# Single substitutions in a minibinder against a Hymenobacter nuclear transport factor 2 family protein

Target, a nuclear transport factor 2 family protein from Hymenobacter: MKRTLCLLFFALSCTLAVGQQKAAAKAADSEKTKAALIQLDQDWGAATVRNDLAFVQKLVADDCLFTEADGTVGTKAEMMADMQSGKSKTISNQPTEYNVRLFGPDMAVIRHNITTTGTENGKDASGEFRRMHVLVRRDGRWQVIDSQSVRVGPVSMASKP

Starting binder: SLRKIIIIESILLIILTTLYIEGGGKDEEILMMIITTLTLLIPSVELYRKYPDVDAAEEAEEQ

Co-folded model of the target and the binder:
């Protein structure tokens, strides 16, 4: 009896250990993916400062929509045109507080804070924002399909102009 | 799936602890089995809490 119990426990423990090891490997892969997506977002911010339209063209999906902090919704074509014309200028970006959620191998949500300086329509658009980006992996690369910004700070309904 | 692994590890822990107590708390082999089960259970629970997507991906592959 005791020898049979020890053999059964050993076999079961080996099976459970293999299962746990497979889960740990997938978790490590998940961490690599999250780190790569954070780097991609940081590269996007840097590319925006450089006005690198080729980078943005490749990263942003053709069907992407942008919700601005004022509630307006723009397309990829409109965002690219605003960068090209100088109507939208980003002088500096300092992103912080990243959170990345993975939904299977081909979808992710990035949320972060950012302190930015820049202009929109010649007016100061600097501030602190909380941003959310939805990304999908298409054709072996990550692309942004949706992006939203909310201005952060001591703003209430009573403070609206 | 990690959820199934945790369930099995938890049941195994209950069984081994019951056997250990009923044996008077002296069986070193059963005690080592309890310790081994805990070394599997604790990391399994930590992985399950931190990476819920691991189970979702695995279930999709099994279908």
């Amino acid at each position: 009896m005791k020898r049979t119990l020890c053999l059964l426990f050993f076999a079961l423990s080996c099976t459970l250990a293999v299962g746990q090891q497979k889960a740990a490997a997938k978790a490590a892969d998940s961490e690599k993916t999250k780190a790569a997506l954070i780097q991609l977002d940081q590269d996007w911010g840097a590319a925006t400062v450089r006005n690198d339209l080729a980078f943005v063209q490749k990263l942003v999906a053709d069907d992407c929509l942008f919700t601005e902090a004022d509630g307006t919704v723009g397309t990829k074509a409109e965002m690219m045109a605003d960068m090209q014309s100088g109507k939208s200028k980003t002088i500096s970006n300092q992103p912080t507080e990243y959170n990345v959620r993975l939904f299977g191998p081909d979808m992710a949500v990035i949320r972060h804070n950012i302190t930015t300086t820049g202009t929109e329509n010649g007016k100061d658009a600097s501030g602190e924002f909380r941003r959310m980006h939805v990304l999908v992996r298409r054709d072996g690369r990550w692309q942004v399909i949706d992006s939203q910004s909310v201005r952060v700070g001591p703003v209430s309904m009573a403070s609206k102009p | 799936s990690l959820r199934k692994i945790i369930i099995i590890e938890s049941i195994l822990l209950i069984i081994l602890t019951t056997l250990y107590i009923e044996g008077g708390g002296k069986d070193e082999e059963i005690l080592m089995m309890i310790i081994t089960t805990l070394t599997l259970l604790i990391p399994s629970v930590e992985l399950y809490r931190k990476y819920p997507d691991v189970d979702a991906a695995e279930e999709a592959e099994e279908q």

All structures and effects described here were computed, and none was measured by experiment.

## Trial 1: p.Leu2Val

Binder Leu2, in helix 1, rested against target Ala23. The p.Leu2Val variant's affinity was estimated to be close to that of the parent sequence, which was retained. The shorter valine only grazed Ala23, and elsewhere binder Tyr51 lost its hydrogen bond to target Glu31. Neither contact appeared to contribute much.

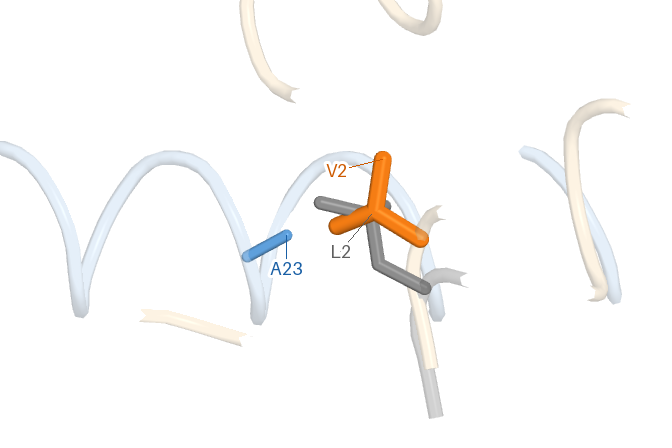
Close-up of p.Leu2Val near target Ala23, with the old side chain in gray, the new one in orange and target residues in blue. These views use one predicted model apiece and draw its polar contacts as dashes; only those that persist from model to model count as bonds in the text.

## Trial 2: p.Glu29Asp

Glu29, in binder helix 2, lay against target Lys2 and formed a salt bridge with it. With p.Glu29Asp, the binder was predicted to bind about as well as before, and the parent sequence stayed. Aspartate preserved both interactions, suggesting that the flexible lysine could reach a carboxylate on a shorter side chain.

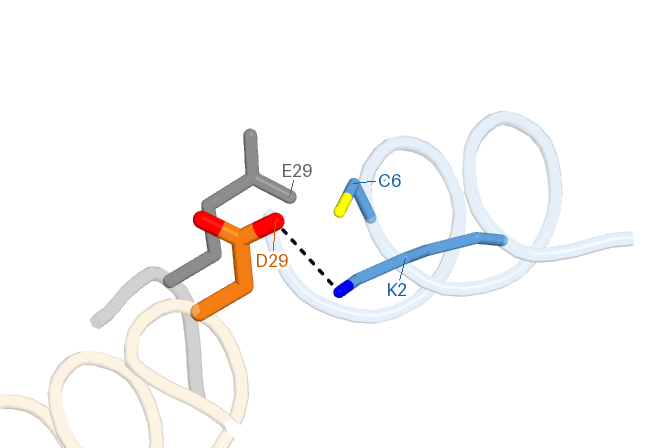
Close-up of p.Glu29Asp with target Lys2 and Cys6.

## Trial 3: p.Ser44Asn

Binder Ser44, in helix 2, was hydrogen-bonded to target Gln20. Predicted affinity worsened greatly with p.Ser44Asn, which was discarded. The variant could not be placed on the target with confidence, so its contacts were unknown. Asparagine can also form hydrogen bonds, but it is bulkier than serine and poorly suited to helices, and either property may have disturbed this site.

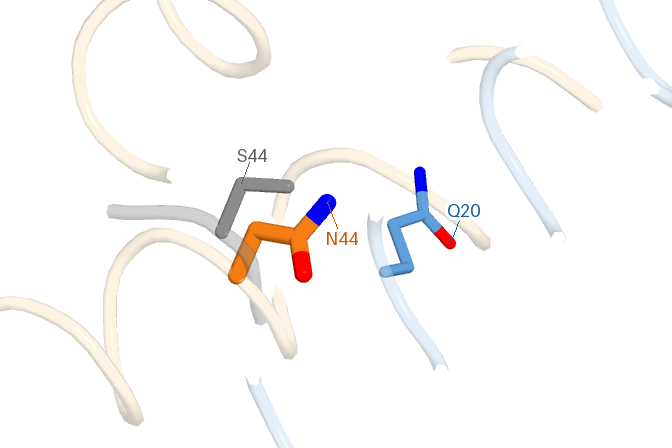
Close-up of p.Ser44Asn with target Gln20.

## Trial 4: p.Leu12Val

Leu12 of binder helix 1 made nonpolar contact with target Phe9 and Leu12. The p.Leu12Val variant was expected to bind about as well as the parent sequence and was not adopted. Valine still met Phe9 but no longer reached target Leu12, while binder Glu9 lost contact with target Leu16. Keeping a hydrophobic group against the phenylalanine ring may have been sufficient.

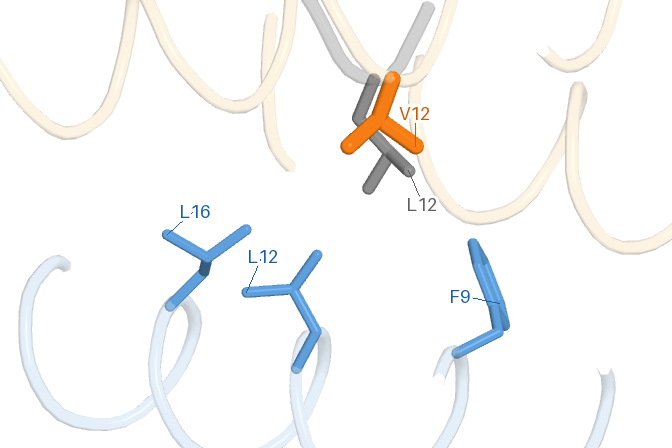
Close-up of p.Leu12Val with target Phe9, Leu12 and Leu16.

## Trial 5: p.Glu61Asp

Binder Glu61, in helix 3, formed a salt bridge with target Lys26. Modelled binding was preserved in the p.Glu61Asp mutant, and the parent sequence was unchanged. Aspartate made the same salt bridge, so this lysine also seemed indifferent to the length of its acidic partner.

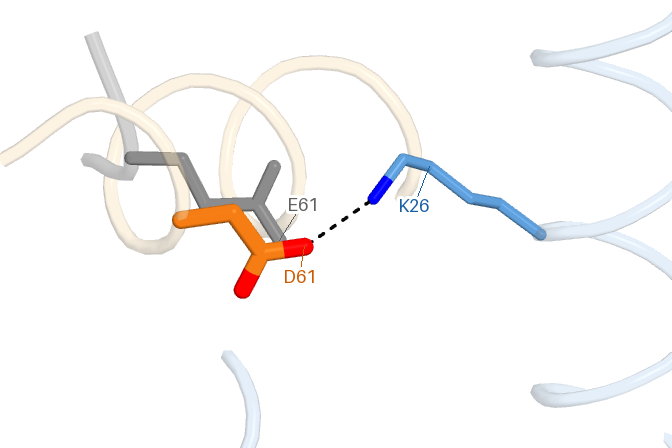
Close-up of p.Glu61Asp with target Lys26, the old binder overlaid on the new pose.

## Trial 6: p.Tyr51Phe

Tyr51, in the binder loop after helix 2, lay across target Ala27 and Glu31 and was hydrogen-bonded to the latter. The p.Tyr51Phe substitution had no appreciable effect on predicted binding and was not carried forward. Phenylalanine, lacking the hydroxyl group, lost the hydrogen bond but stayed against both residues, which suggested that the bond was dispensable.

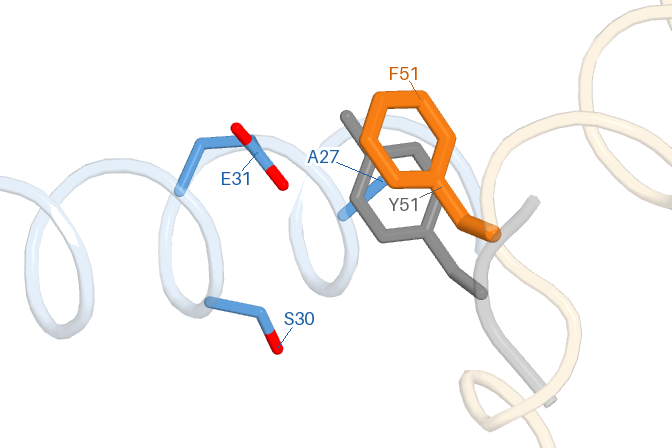
Close-up of p.Tyr51Phe with target Ala27, Ser30 and Glu31.

## Trial 7: p.Glu9Phe

Binder Glu9, in helix 1, leaned against target Leu16. The p.Glu9Phe variant's affinity was estimated to be lower than that of the parent sequence, and it was rejected. Phenylalanine still touched Leu16, but binder Leu12 separated from target Leu12, and binder Leu40 from target Ser13 and Ala17. Although an aromatic ring is a natural partner for leucine, its bulk may have shifted the neighboring helices off the target.

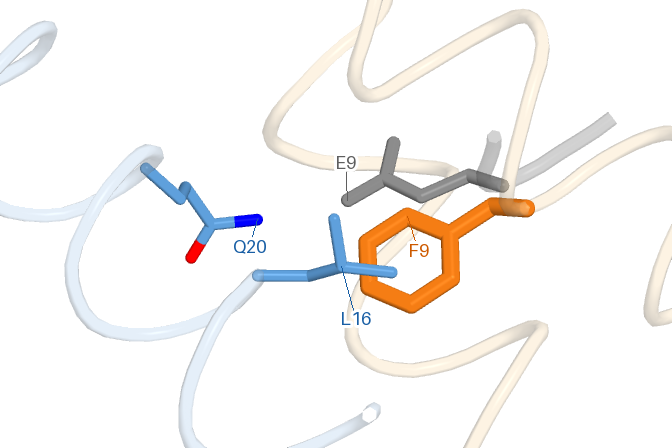
Close-up of p.Glu9Phe with target Leu16 and Gln20.

## Trial 8: p.Glu58Met

Glu58, in binder helix 3, made only marginal contact with target Lys26. With p.Glu58Met, the binder was predicted to bind better, and this variant became the parent sequence. Methionine settled against target Ala23 and Lys26. Its flexible, nonpolar side chain probably covered the alanine methyl group and the aliphatic stem of the lysine more effectively than glutamate had.

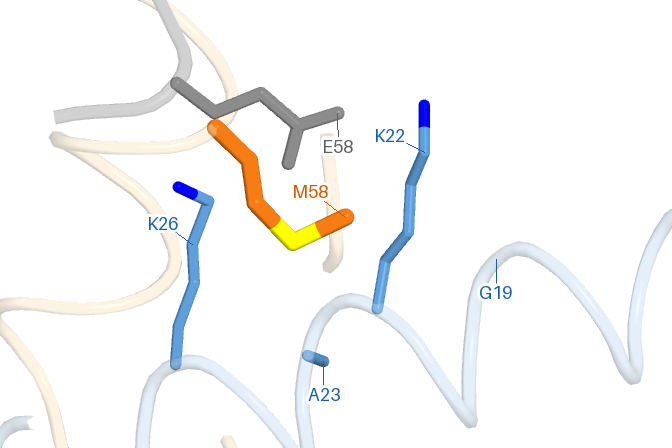
Close-up of p.Glu58Met with target Gly19, Lys22, Ala23 and Lys26.

## Trial 9: p.Ile5Lys

In the new parent sequence, Ile5 of helix 1 sat against target Gly19. Computed affinity was maintained with p.Ile5Lys, which was not adopted. Lysine extended along target Leu16, Gly19 and Gln20 and hydrogen-bonded to the Leu16 backbone. Binder Leu40 gained contact with target Leu16, as did binder Asp53 with target Leu102. However, Leu40 lost its backbone hydrogen bond to Gln20, and binder Leu47 left target Ala24. The gains and losses may have cancelled.

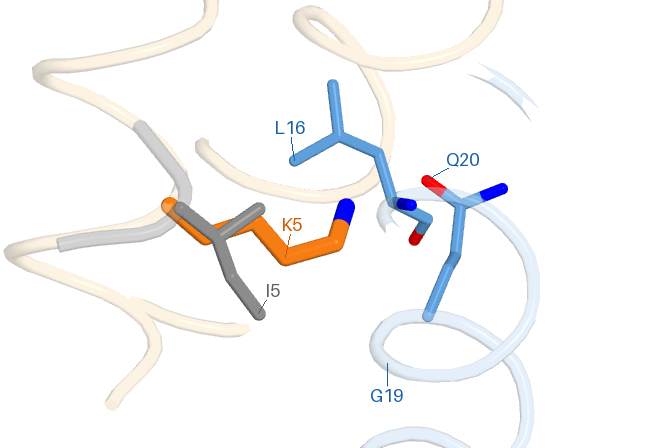
Close-up of p.Ile5Lys with target Leu16, Gly19 and Gln20.

## Trial 10: p.Asp55Glu

Binder Asp55, in helix 3, had no persistent contact with the target. The p.Asp55Glu variant was expected to bind better and became the parent sequence, retaining Met58. Glutamate made no persistent contact either, although binder Tyr51 now also touched target Ser30. Direct contacts at position 55 did not explain the gain. Glutamate favors helices more than aspartate does, so it may have steadied helix 3 and the adjoining loop.

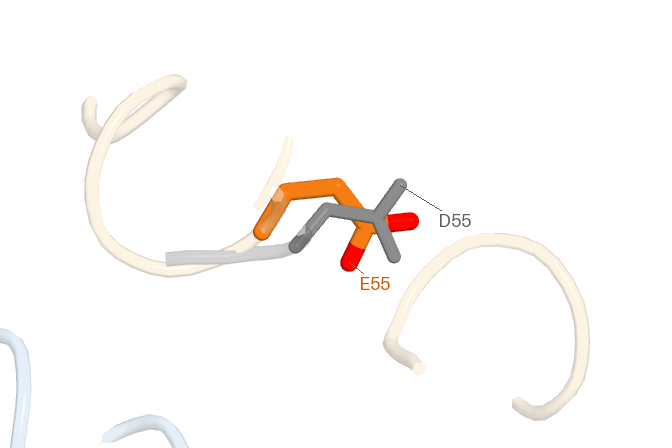
Close-up of p.Asp55Glu, with no target residue near enough to be drawn.

## Trial 11: p.Tyr51Lys

Binder loop residue Tyr51 now covered target Ala27, Ser30 and Glu31, with a hydrogen bond to Glu31. Modelled binding was greatly diminished in the p.Tyr51Lys mutant, which was discarded. Lysine formed a salt bridge with Glu31 but lost the close fit against this patch. Given that phenylalanine had been tolerated, the likely cause was removal of the flat aromatic surface, for which an exposed charge pair could not compensate.

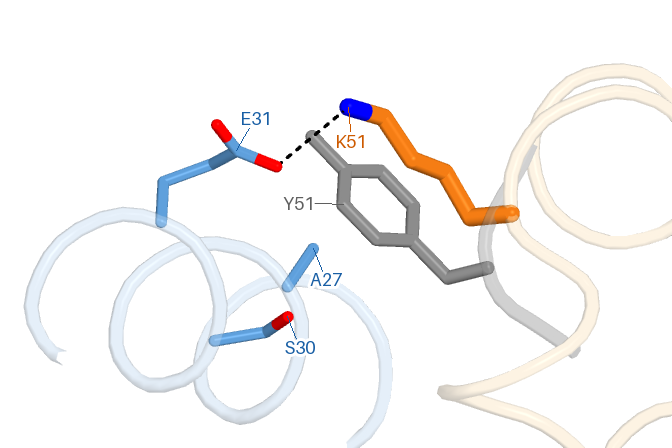
Close-up of p.Tyr51Lys with target Ala27, Ser30 and Glu31.

## Trial 12: p.Glu29Asp

In the parent sequence carrying Glu55 and Met58, helix 2 residue Glu29 still lay against target Lys2 and formed a salt bridge with it. Tested in this background, p.Glu29Asp was neutral for predicted binding and was not kept. Aspartate again preserved both interactions, consistent with either acid serving here.

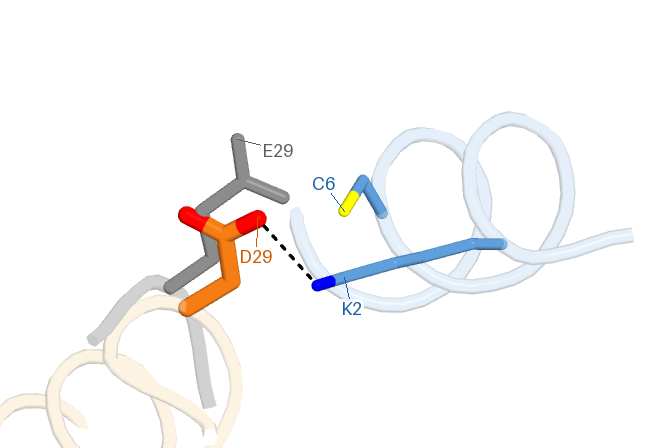
Close-up of p.Glu29Asp with target Lys2 and Cys6.

## Trial 13: p.Pro43Arg

Binder Pro43, in helix 2, abutted target Gln20. The p.Pro43Arg variant's affinity was estimated to be similar to that of the parent sequence, which was retained. Arginine also lay against Gln20 but added no hydrogen bond or salt bridge, and binder Leu40 lost contact with target Ser13. Tolerance of such different side chains suggested that the position was only loosely constrained.

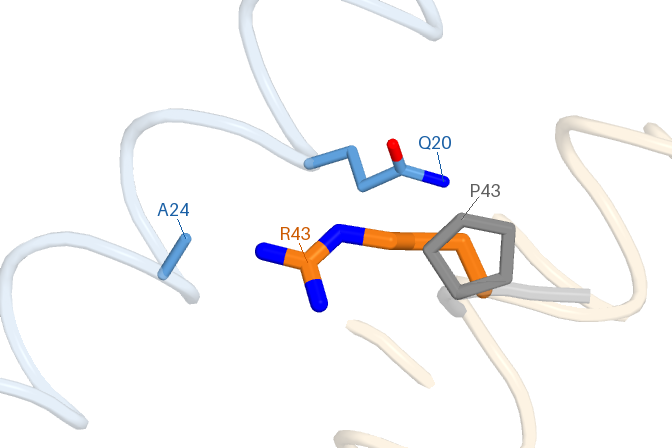
Close-up of p.Pro43Arg with target Gln20 and Ala24.

## Trial 14: p.Ile8Val

Ile8 of binder helix 1 nestled against target Leu12 and Leu16. With p.Ile8Val, the binder was predicted to bind much as before, and the parent sequence stayed. Valine reached both leucines, and binder Met33 gained contact with target Leu5. The smaller beta-branched side chain apparently supplied enough nonpolar surface.

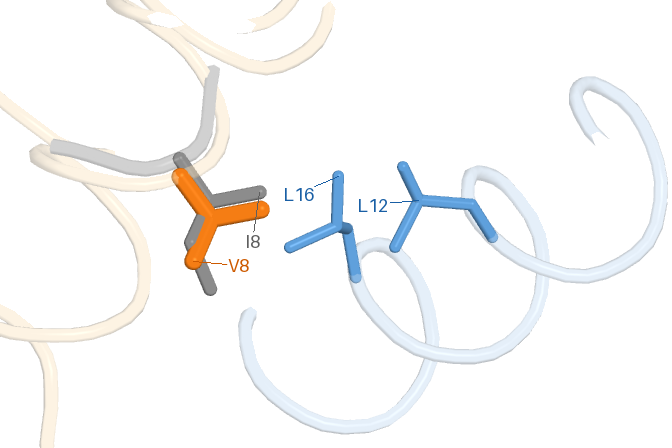
Close-up of p.Ile8Val with target Leu12 and Leu16.

## Trial 15: p.Tyr51Ile

The ring of binder Tyr51 spanned target Ala27, Ser30 and Glu31 from its loop, and its hydroxyl was within hydrogen-bonding reach of Glu31. Computed affinity worsened greatly with p.Tyr51Ile, which was rejected. Isoleucine only brushed Ala27, and binder Asp53 lost its hydrogen bond to target Ser30. Hydrophobicity alone thus seemed insufficient, and the phenylalanine, lysine and isoleucine variants together pointed to a need for the reach and breadth of an aromatic ring.

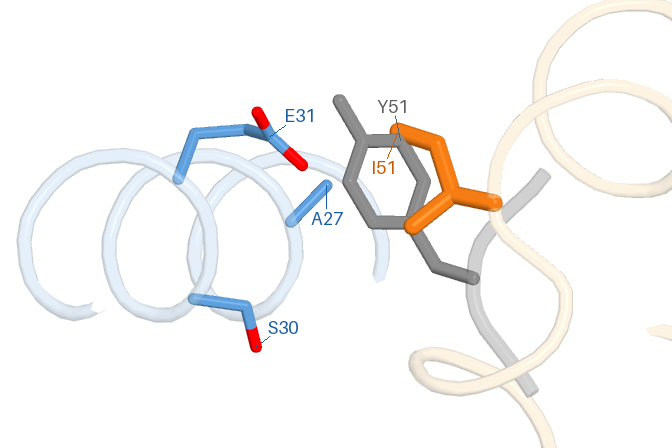
Close-up of p.Tyr51Ile with target Ala27, Ser30 and Glu31.

## Trial 16: p.Asp53Glu

Binder Asp53, at the start of helix 3, was hydrogen-bonded to target Ser30. The p.Asp53Glu variant was expected to bind better and became the parent sequence. Glutamate kept the hydrogen bond, fitted against Ser30 and the target strand residue Leu102, and formed a salt bridge with target Lys34. The extra methylene probably brought the carboxylate within range of the lysine while adding nonpolar contact.

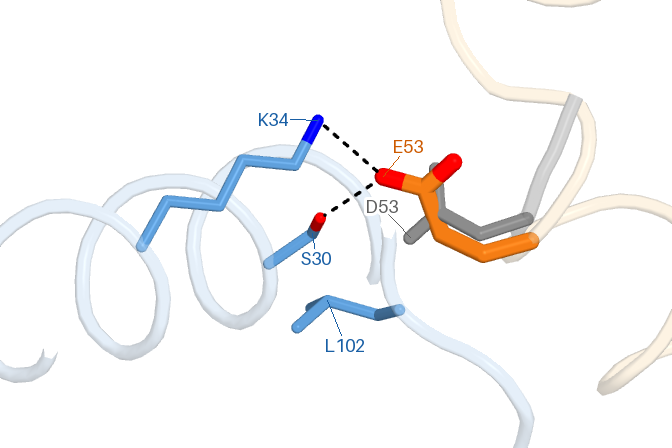
Close-up of p.Asp53Glu with target Ser30, Lys34 and Leu102.

## Trial 17: p.Leu47Trp

Leu47, in binder helix 2, rested on target Ala23 and Ala24. Modelled binding was diminished in the p.Leu47Trp mutant, which was not kept. Tryptophan retained Ala24 but touched target Gln20 in place of Ala23. The large, rigid indole may have fitted the shallow alanine surface less well than leucine.

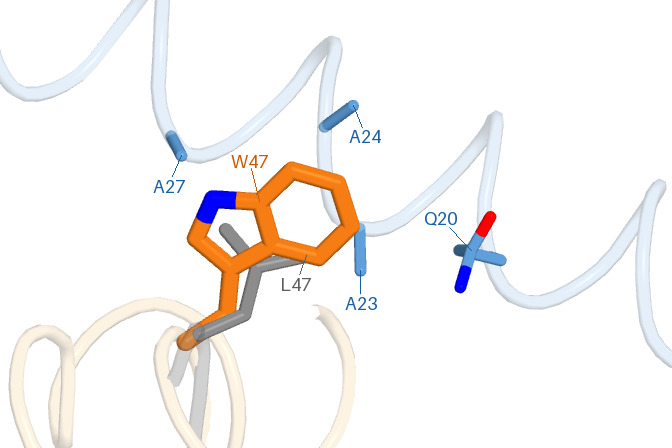
Close-up of p.Leu47Trp with target Gln20, Ala23, Ala24 and Ala27.

## Final design: p.Asp53Glu + p.Asp55Glu + p.Glu58Met

The best design came from trial 16 and carried these three substitutions, all in helix 3. It was predicted to bind far better than the starting binder, and its interface was modelled with confidence.

Final binder: SLRKIIIIESILLIILTTLYIEGGGKDEEILMMIITTLTLLIPSVELYRKYPEVEAAMEAEEQ

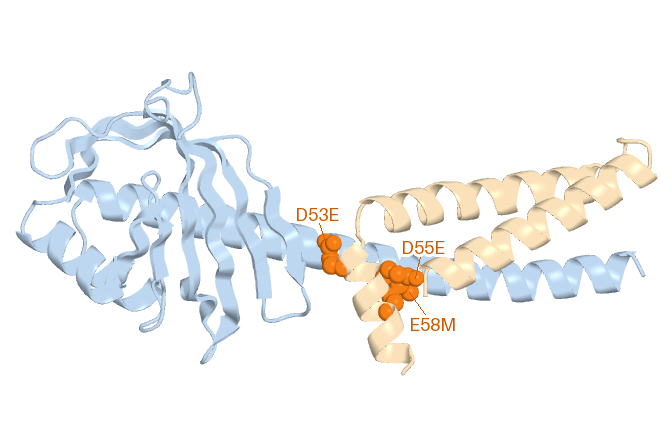
The final complex, with the target in pale blue, the binder in pale orange and the side chains of p.Asp53Glu + p.Asp55Glu + p.Glu58Met as orange spheres.

## What the predictions favored for this target

The modelled interface ran along the target's helical stretch from Lys2 to Lys34. Target Phe9, Leu12 and Leu16 were met by mostly nonpolar side chains, including binder Ile5, Ile8, Leu12, Leu16, Met33 and Thr36, with Leu40 beside them on target Ser13 and Ala17. Valine sufficed at position 8 or 12, and lysine at position 5. Of the residues around target Gln20, binder Pro43 could be replaced by arginine, whereas the small, hydrogen-bonding Ser44 was strongly preferred to asparagine.

Over the alanine-rich surface that followed, the predictions favored leucine at binder position 47, methionine at 58 and an aromatic ring at 51, with the unvaried Val54 also in contact. Acidic side chains paired with the target's lysines: binder Asp27 and Glu29 with Lys2, Glu61 with Lys22 and Lys26, and Glu53 with Lys34. Either acid served at 29 and 61, but glutamate was preferred at 53 and, probably indirectly, at 55.

The predictions argued against bulky aromatics at binder positions 9 and 47, and most strongly against asparagine at 44 or exchanging the ring at 51 for lysine or isoleucine.